Designing a nanobody against Arabidopsis RPB15.9

The target, RPB15.9: MSGEEEENAAELKIGDEFLKAKCLMNCEVSLILEHKFEQLQQVSEDPMNQVSQVFEKSLQYVKRFSRYKNPDAVRQVREILSRHQLTEFELCVLGNLCPETVEEAVAMVPSLKTKGRAHDDEAIEKMLNDLSLVKRFE

The starting nanobody, numbered sequentially along its chain: QVQLVESGGGLVQPGGSLRLSCVDSRSIRDAYLMNWYRQAPGKERELVAALLISGLTYYADSVKGRFTISRDNAKNTVYLQMRDLKPEDTAVYYCNLKLFDDSLPDPWGQGTQVTVSS

Structure prediction before any mutation:
């Protein structure tokens, strides 16, 4: 649920269905779009007539900004991040931006340190180290 | 007016190779999809290969593993590298682009003949 904060009420007119939507990292969107392209190829006639400009621009963007390319790596990243009691927004920011230090992670996702949440620096550092290993061995 | 010029066709023996070129002086970088089609005598035109700006490629089943599509942006050229050619590949090959600017017609080349014969 990106962009929704009480101080930023300008987004209140977004439909309720978007408030409950799962958030996808760029690398996940890339895999989904690639899969849809593979499905399109199963059409035996002229499948490229069905490829839209919007599809191509979207895929070009998410491929360029994907931090993980290998499908197994993308799955592992989602699994690692899911262990840490993150909102969908927090998960996607961390998976898209890949901070290297606890300081960077908290700067990108200040809500990690909101009162009542148990994200101490050791937990954040372990999460970041696990992600680093996925990238290193991708 | 966008004009595509195909070249590189010719007569080749089975098992041989050819590289087709498609040159566009103004618009390869302005296309989101670059296609090669072929049309054999008495048959309908068929899509052979496609290159998307995302880097994805498409190949018809009959040419997978033997043909490779690529581009060189510096030369505004799209290539079709054809290897292990078979008599069934005999056709006129056409280059086609789909342009970002939808106010322009998507250009086609005039075609280049490929003949595979022993």
């Amino acid at each position: 649920m990106s962009g929704e904060e009480e101080e930023n009420a300008a987004e209140l007119k977004i439909g309720d269905e978007f408030l409950k939507a799962k958030c996808l990292m760029n690398c996940e969107v890339s895999l989904i779009l690639e899969h849809k392209f593979e499905q399109l190829q199963q059409v035996s006639e002229d499948p490229m007539n069905q490829v839209s400009q919007v599809f191509e621009k979207s895929l070009q963007y998410v491929k360029r900004f994907s931090r993980y390319k290998n499908p197994d790596a993308v799955r592992q990243v989602r699994e690692i991040l899911s262990r840490h009691q993150l909102t969908e927004f927090e998960l996607c920011v961390l998976g898209n931006l890949c901070p290297e230090t606890v300081e960077e992670a908290v700067a990108m996702v200040p809500s990690l340190k909101t009162k009542g949440r148990a994200h101490d620096d050791e937990a954040i550092e372990k999460m970041l180290n696990d992600l680093s290993l996925v990238k290193r061995f991708e | 007016q966008v004009q595509l010029v195909e070249s590189g066709g010719g007569l080749v023996q089975p098992g041989g190779s050819l590289r087709l070129s498609c040159v566009d002086s103004r618009s390869i970088r302005d296309a989101y999809l670059m296609n090669w089609y072929r049309q054999a005598p008495g048959k309908e035109r068929e899509l052979v290969a496609a290159l998307l700006i995302s880097g994805l490629t498409y190949y018809a089943d009959s040419v997978k593993g033997r043909f490779t599509i690529s581009r060189d942006n510096a030369k505004n050229t799209v290539y079709l590298q054809m290897r292990d050619l078979k008599p069934e590949d005999t056709a006129v090959y056409y280059c086609n682009l789909k342009l970002f600017d939808d106010s322009l017609p998507d250009p086609w080349g005039q075609g280049t003949q490929v003949t595979v014969s022993s």

All structures and binding effects here are predictions, obtained by evaluating modelled interfaces rather than by experiment.

1. The binder's Leu52, in CDR2, rests against target Phe37 and Glu56, while its Phe100, in CDR3, touches target Gln53 and Lys57. What does p.Leu52Arg/p.Phe100Val do? It is expected to reduce affinity, so the start remains the running best. No reliable pose emerges, and neither substitution can be blamed individually.

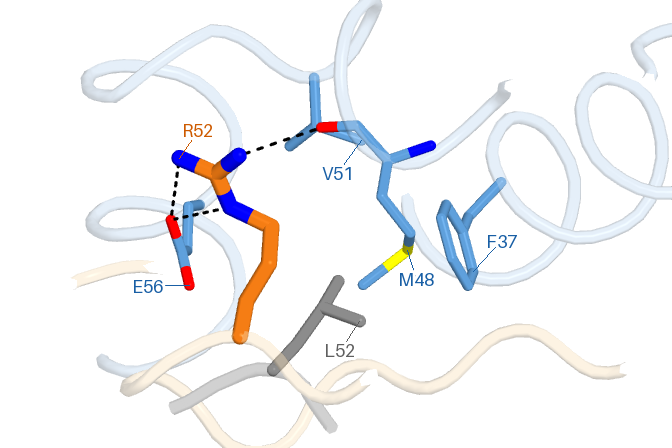
The p.Leu52Arg site, with the old side chain gray, the new one orange, and target Phe37, Met48, Val51 and Glu56 blue. The close-ups each come from a single predicted structure, whose polar contacts are dashed; the discussion ignores those that don't recur across predictions.

2. In CDR1, Tyr32 lies against target Ser52, Gln53 and Glu56. How does the larger ring of p.Tyr32Trp fare? By the model, this variant is less likely to bind. Its placement is uncertain, leaving no contacts to explain why.

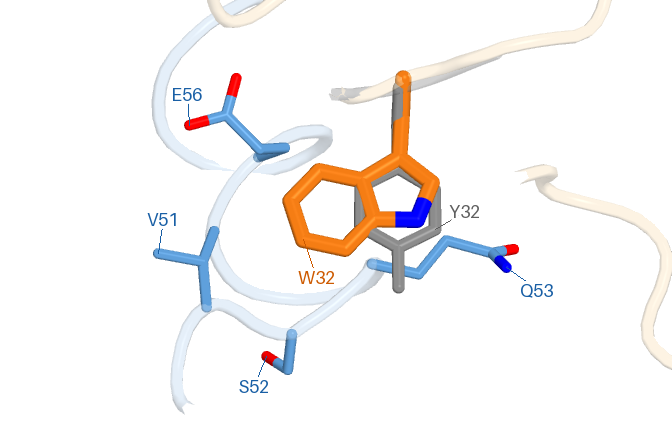
The p.Tyr32Trp variant laid onto the earlier pose, beside target Val51, Ser52, Gln53 and Glu56.

3. Lys98, in CDR3, hydrogen-bonds to target Asn49. What follows from shortening it with p.Lys98Thr? Affinity is expected to fall. The model settles on no clear arrangement, but threonine may be too short to reach Asn49.

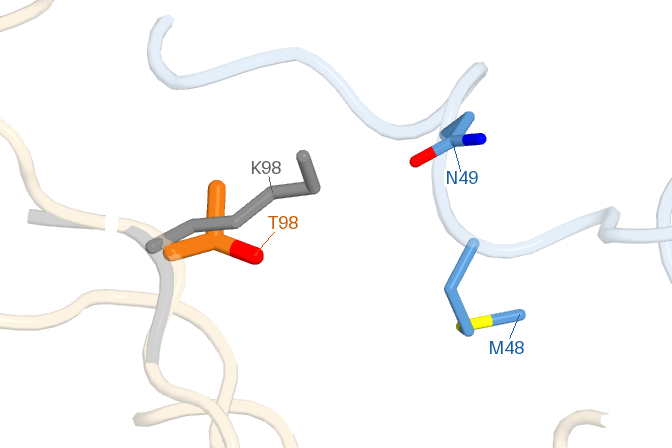
The p.Lys98Thr variant laid onto the earlier pose, near target Met48 and Asn49.

4. In CDR2, Ser54 hydrogen-bonds to target Glu56 and Lys63 and touches Leu59, while Tyr58 covers target Gln41, Pro47 and Met48. What comes of p.Ser54Ala/p.Tyr58Asn? The pair is expected to reduce affinity. There is no dependable pose, and losing either the serine hydroxyl or the broad aromatic ring could be responsible.

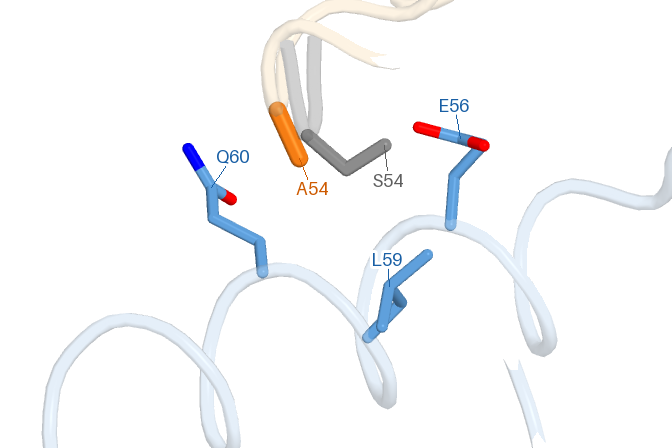
The p.Ser54Ala site laid onto the earlier pose, with target Glu56, Leu59 and Gln60.

5. The binder's Phe100 bonds through its backbone to target Gln53 and leans on Gln53 and Lys57. What happens with the small, polar side chain of p.Phe100Thr? This variant is far more likely to bind, by the model, and becomes the running best. Thr100 keeps its Gln53 contacts but leaves Lys57, which now forms a salt bridge with binder Asp30. Removing the ring probably frees the lysine for a more suitable partner.

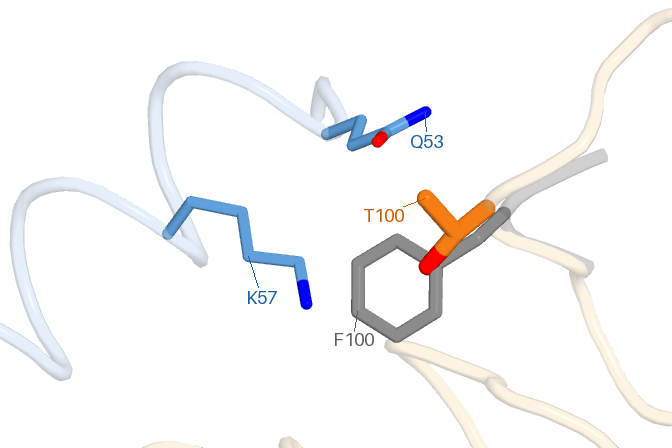
The p.Phe100Thr substitution beside target Gln53 and Lys57.

6. What if Leu52, which touches target Phe37 and Glu56, changes alone, through p.Leu52His? A large drop in affinity is expected. The binder cannot be placed with confidence; a polar ring plausibly suits the greasy face of Phe37 less well than leucine does.

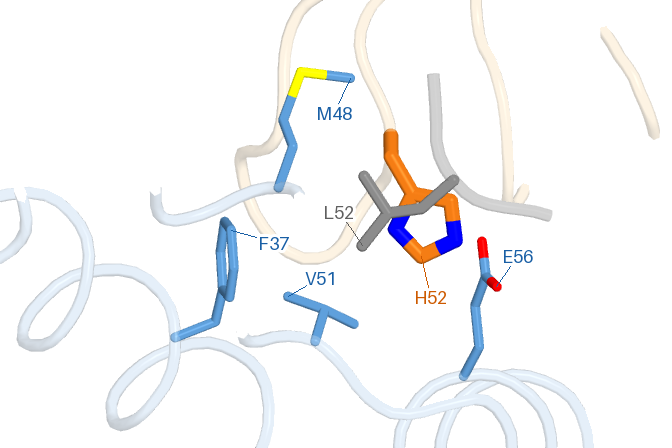
The p.Leu52His substitution among target Phe37, Met48, Val51 and Glu56.

7. Leu33, in CDR1, touches target Met48, next to the Asn49 held by binder Lys98. How does p.Leu33Phe/p.Lys98Val perform? The model finds it much less likely to bind and offers no trustworthy complex. Valine cannot make lysine's hydrogen bond, which echoes variant 3, though the phenylalanine may contribute too.

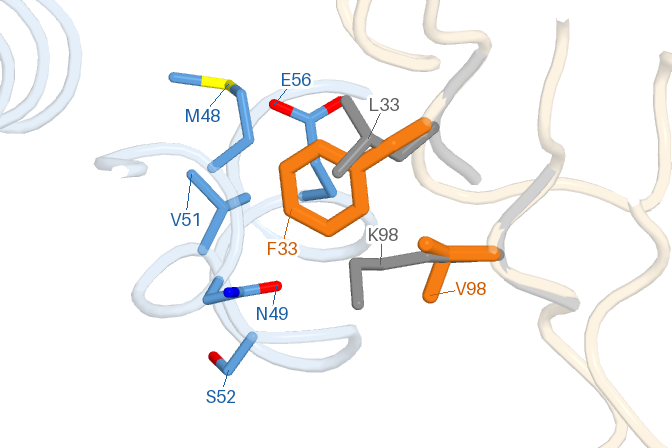
The p.Leu33Phe/p.Lys98Val variant laid onto the earlier pose, with target Met48, Asn49, Val51, Ser52 and Glu56.

8. Leu52 meets target Phe37 and Glu56, and nearby Leu56 meets target Glu34, Phe37 and Leu59. What is the effect of p.Leu52Asp/p.Leu56Ile? It is expected to reduce affinity sharply. The pose is unresolved, but aspartate would put a negative charge beside an aromatic ring and a glutamate, an unpromising setting. Isoleucine's share is unknown.

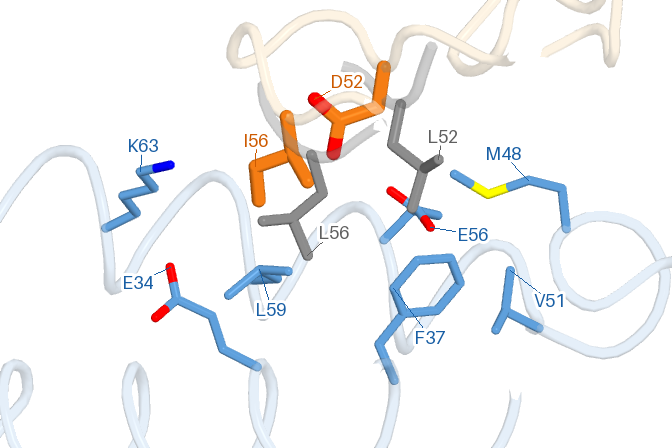
The p.Leu52Asp/p.Leu56Ile substitutions near target Glu34, Phe37, Glu56 and Leu59.

9. Tyr32 covers target Ser52, Gln53 and Glu56, and Ser54 bonds to target Glu56 and Lys63. Where does p.Tyr32Thr/p.Ser54Gln lead? Binding becomes far less likely, by the model, and no firm pose is found. Threonine may cover too little surface, or glutamine may be too long for serine's place.

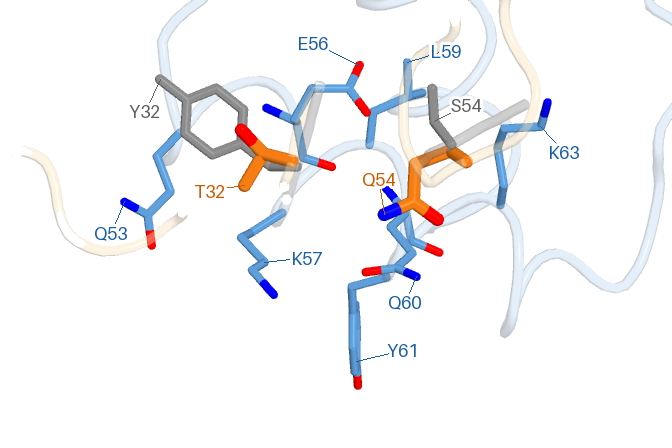
The p.Tyr32Thr/p.Ser54Gln variant laid onto the earlier pose, with target Gln53, Glu56, Leu59 and Lys63.

10. Tyr32 still lies along target Ser52, Gln53 and Glu56, while Thr100 contacts target Gln53. What does p.Tyr32Trp/p.Thr100Ser bring? It is expected to enhance affinity, and both substitutions enter the running best. Trp32 extends to target Val51, Ser100 keeps the backbone bond to Gln53 and adds a hydrogen bond to Lys57, and binder Leu52 reaches target Met48. Since tryptophan fared worse alongside Phe100 in variant 2, its value may depend on position 100, or serine may supply the gain.

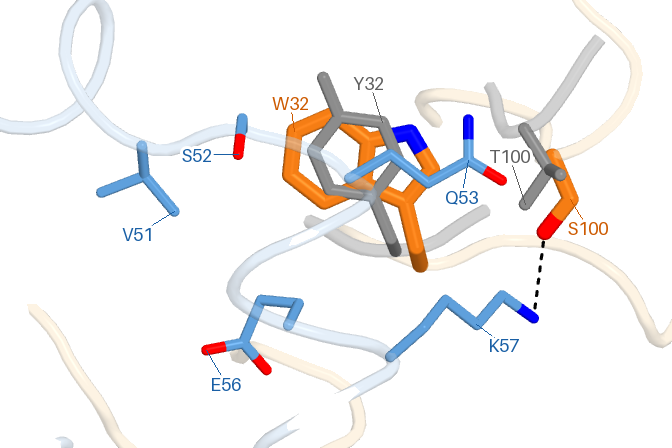
The p.Tyr32Trp/p.Thr100Ser substitutions beside target Val51, Ser52, Gln53, Glu56 and Lys57.

11. In CDR2, Ala50 touches target Met48, while Ile53 contacts target Lys57 and Gln60 and bonds through its backbone to Glu56. What results from enlarging both with p.Ala50Leu/p.Ile53Tyr? This variant is less likely to bind, by the model. Leu50 meets Phe37 instead, and Tyr53 keeps the backbone bond while lying against Glu56 and Gln60. Despite some new contacts elsewhere, binder Leu47, Leu52 and Tyr58 all lose Met48, suggesting that the added bulk displaces the methionine.

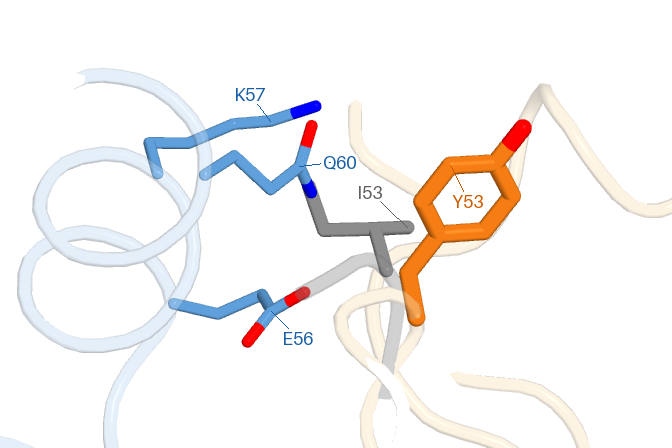
The p.Ile53Tyr site with target Glu56, Lys57 and Gln60.

12. Trp32 spans target Val51, Ser52, Gln53 and Glu56, and Leu56 sits on target Phe37 and Leu59. How does p.Trp32Asn/p.Leu56Tyr compare? Affinity is expected to fall steeply. Without a credible pose the cause stays open: asparagine gives up a broad surface, while tyrosine may crowd the leucine's site.

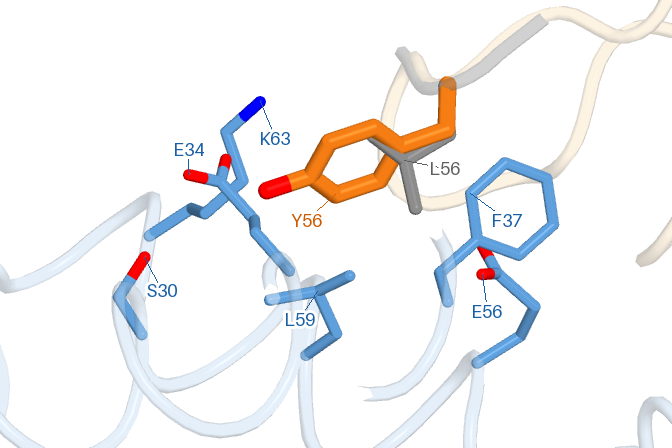
The p.Leu56Tyr site laid onto the earlier pose, near target Glu34, Phe37, Leu59 and Lys63.

13. Leu33 touches target Met48, and Ile53 has its backbone bond to target Glu56 and contacts with Lys57 and Gln60. What do a charge and a rigid ring do in p.Leu33Arg/p.Ile53Pro? By the model, the variant is more likely to bind, and it becomes the running best. Arg33 still lies against Met48 and now hydrogen-bonds to its backbone. Pro53 only rests on Glu56, and binder Ala50 and Leu52 let go of Met48. The new bond, or a stiffer CDR2, may outweigh these losses, but the two substitutions were not tried separately.

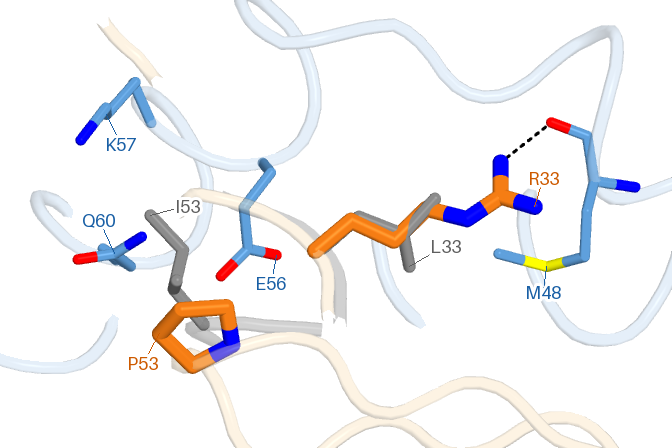
The p.Leu33Arg/p.Ile53Pro substitutions with target Met48, Glu56, Lys57 and Gln60.

14. Trp32 rests on target Ser52, Gln53 and Glu56, and Tyr58 on target Gln41, Pro47 and Met48. What happens when p.Trp32Gln/p.Tyr58Leu replaces both rings? The pair is expected to reduce affinity greatly. No convincing complex forms in the model, perhaps because one or both sites need a flat aromatic face.

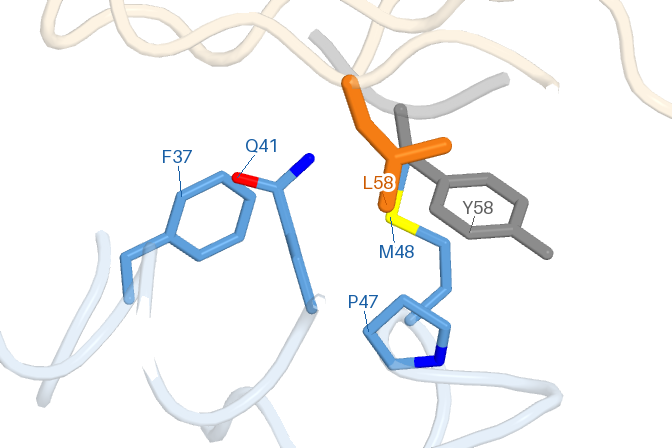
The p.Tyr58Leu site beside target Phe37, Gln41, Pro47 and Met48.

15. Ser54 bonds through its backbone to target Glu56 and Lys63, bonds to Glu56 through its hydroxyl, and touches Leu59. What does p.Ser54Gly change? It leaves the binder far less likely to bind, by the model. Gly54 merely grazes target Glu34 and Lys63. Binder Arg33 trades its Met48 backbone bond for a salt bridge with Glu56, and Ser100 loses its backbone bond to Gln53. The serine thus appears to hold the wider interface in register.

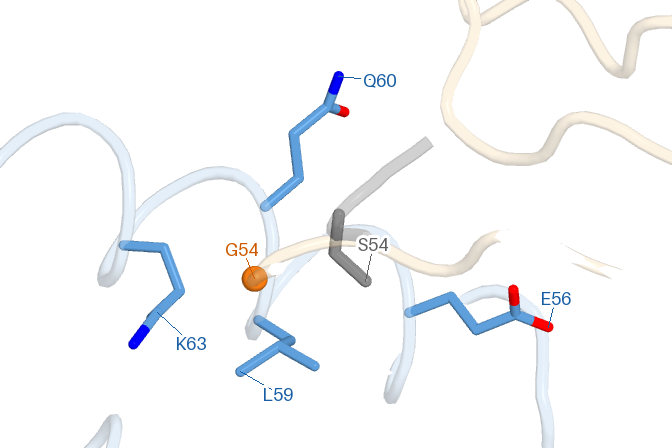
The p.Ser54Gly substitution near target Glu56, Leu59, Gln60 and Lys63.

16. Trp32 contacts target Ser52, Gln53 and Glu56, and Ser100 hydrogen-bonds to target Gln53 and Lys57. What comes of restoring the starting residues with p.Trp32Tyr/p.Ser100Phe? Affinity is expected to decline. Tyr32 touches the same residues as tryptophan, whereas Phe100 lies against Gln53 and Lys57 without either hydrogen bond. Together with variant 5, this points to position 100 as the likelier cause, despite a few contacts gained elsewhere.

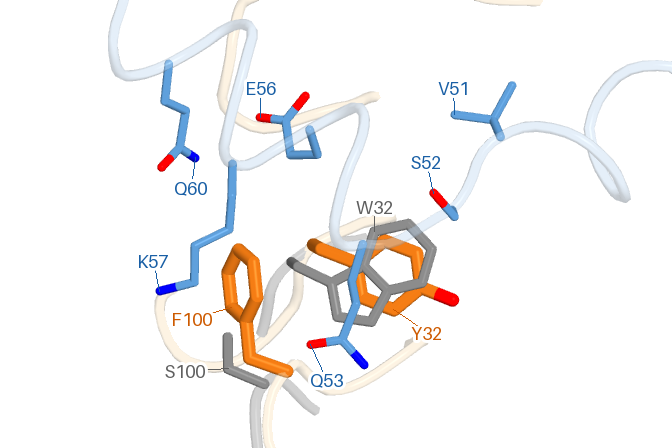
The p.Trp32Tyr/p.Ser100Phe substitutions with target Ser52, Gln53, Glu56 and Lys57.

The best design overall is variant 13, which carries p.Tyr32Trp/p.Leu33Arg/p.Ile53Pro/p.Phe100Ser relative to the start. By the model, it is far more likely to bind than the starting nanobody, and its interface is predicted with confidence.

Its sequence: QVQLVESGGGLVQPGGSLRLSCVDSRSIRDAWRMNWYRQAPGKERELVAALLPSGLTYYADSVKGRFTISRDNAKNTVYLQMRDLKPEDTAVYYCNLKLSDDSLPDPWGQGTQVTVSS

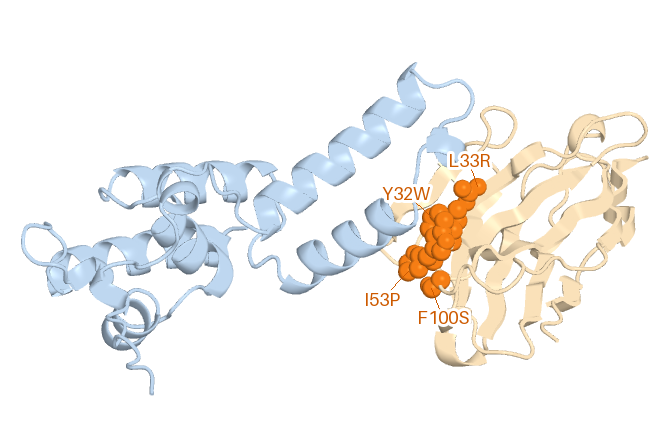
The whole final complex, with the target pale blue, the binder pale orange and the side chains that differ from the start as orange spheres.

The predictions favor a binder with small hydroxyl-bearing side chains at two positions: serine at 54, bonding to target Glu56 and Lys63, and serine or threonine at 100, beside target Gln53 and Lys57. They favor keeping leucines at 52 and 56, near target Glu56, Phe37 and Leu59, and aromatic rings at 32, over target Ser52 and Gln53, and at 58, over target Gln41, Pro47 and Met48. Arg33, which grips Met48, is favored together with Pro53, and Lys98 is best retained.

They disfavor phenylalanine at binder position 100, polar or charged residues at 52, replacing Ser54, and enlarging 50 and 53 together. The evidence for keeping Leu56, Tyr58 and a ring at 32 comes from paired substitutions, so it is less certain.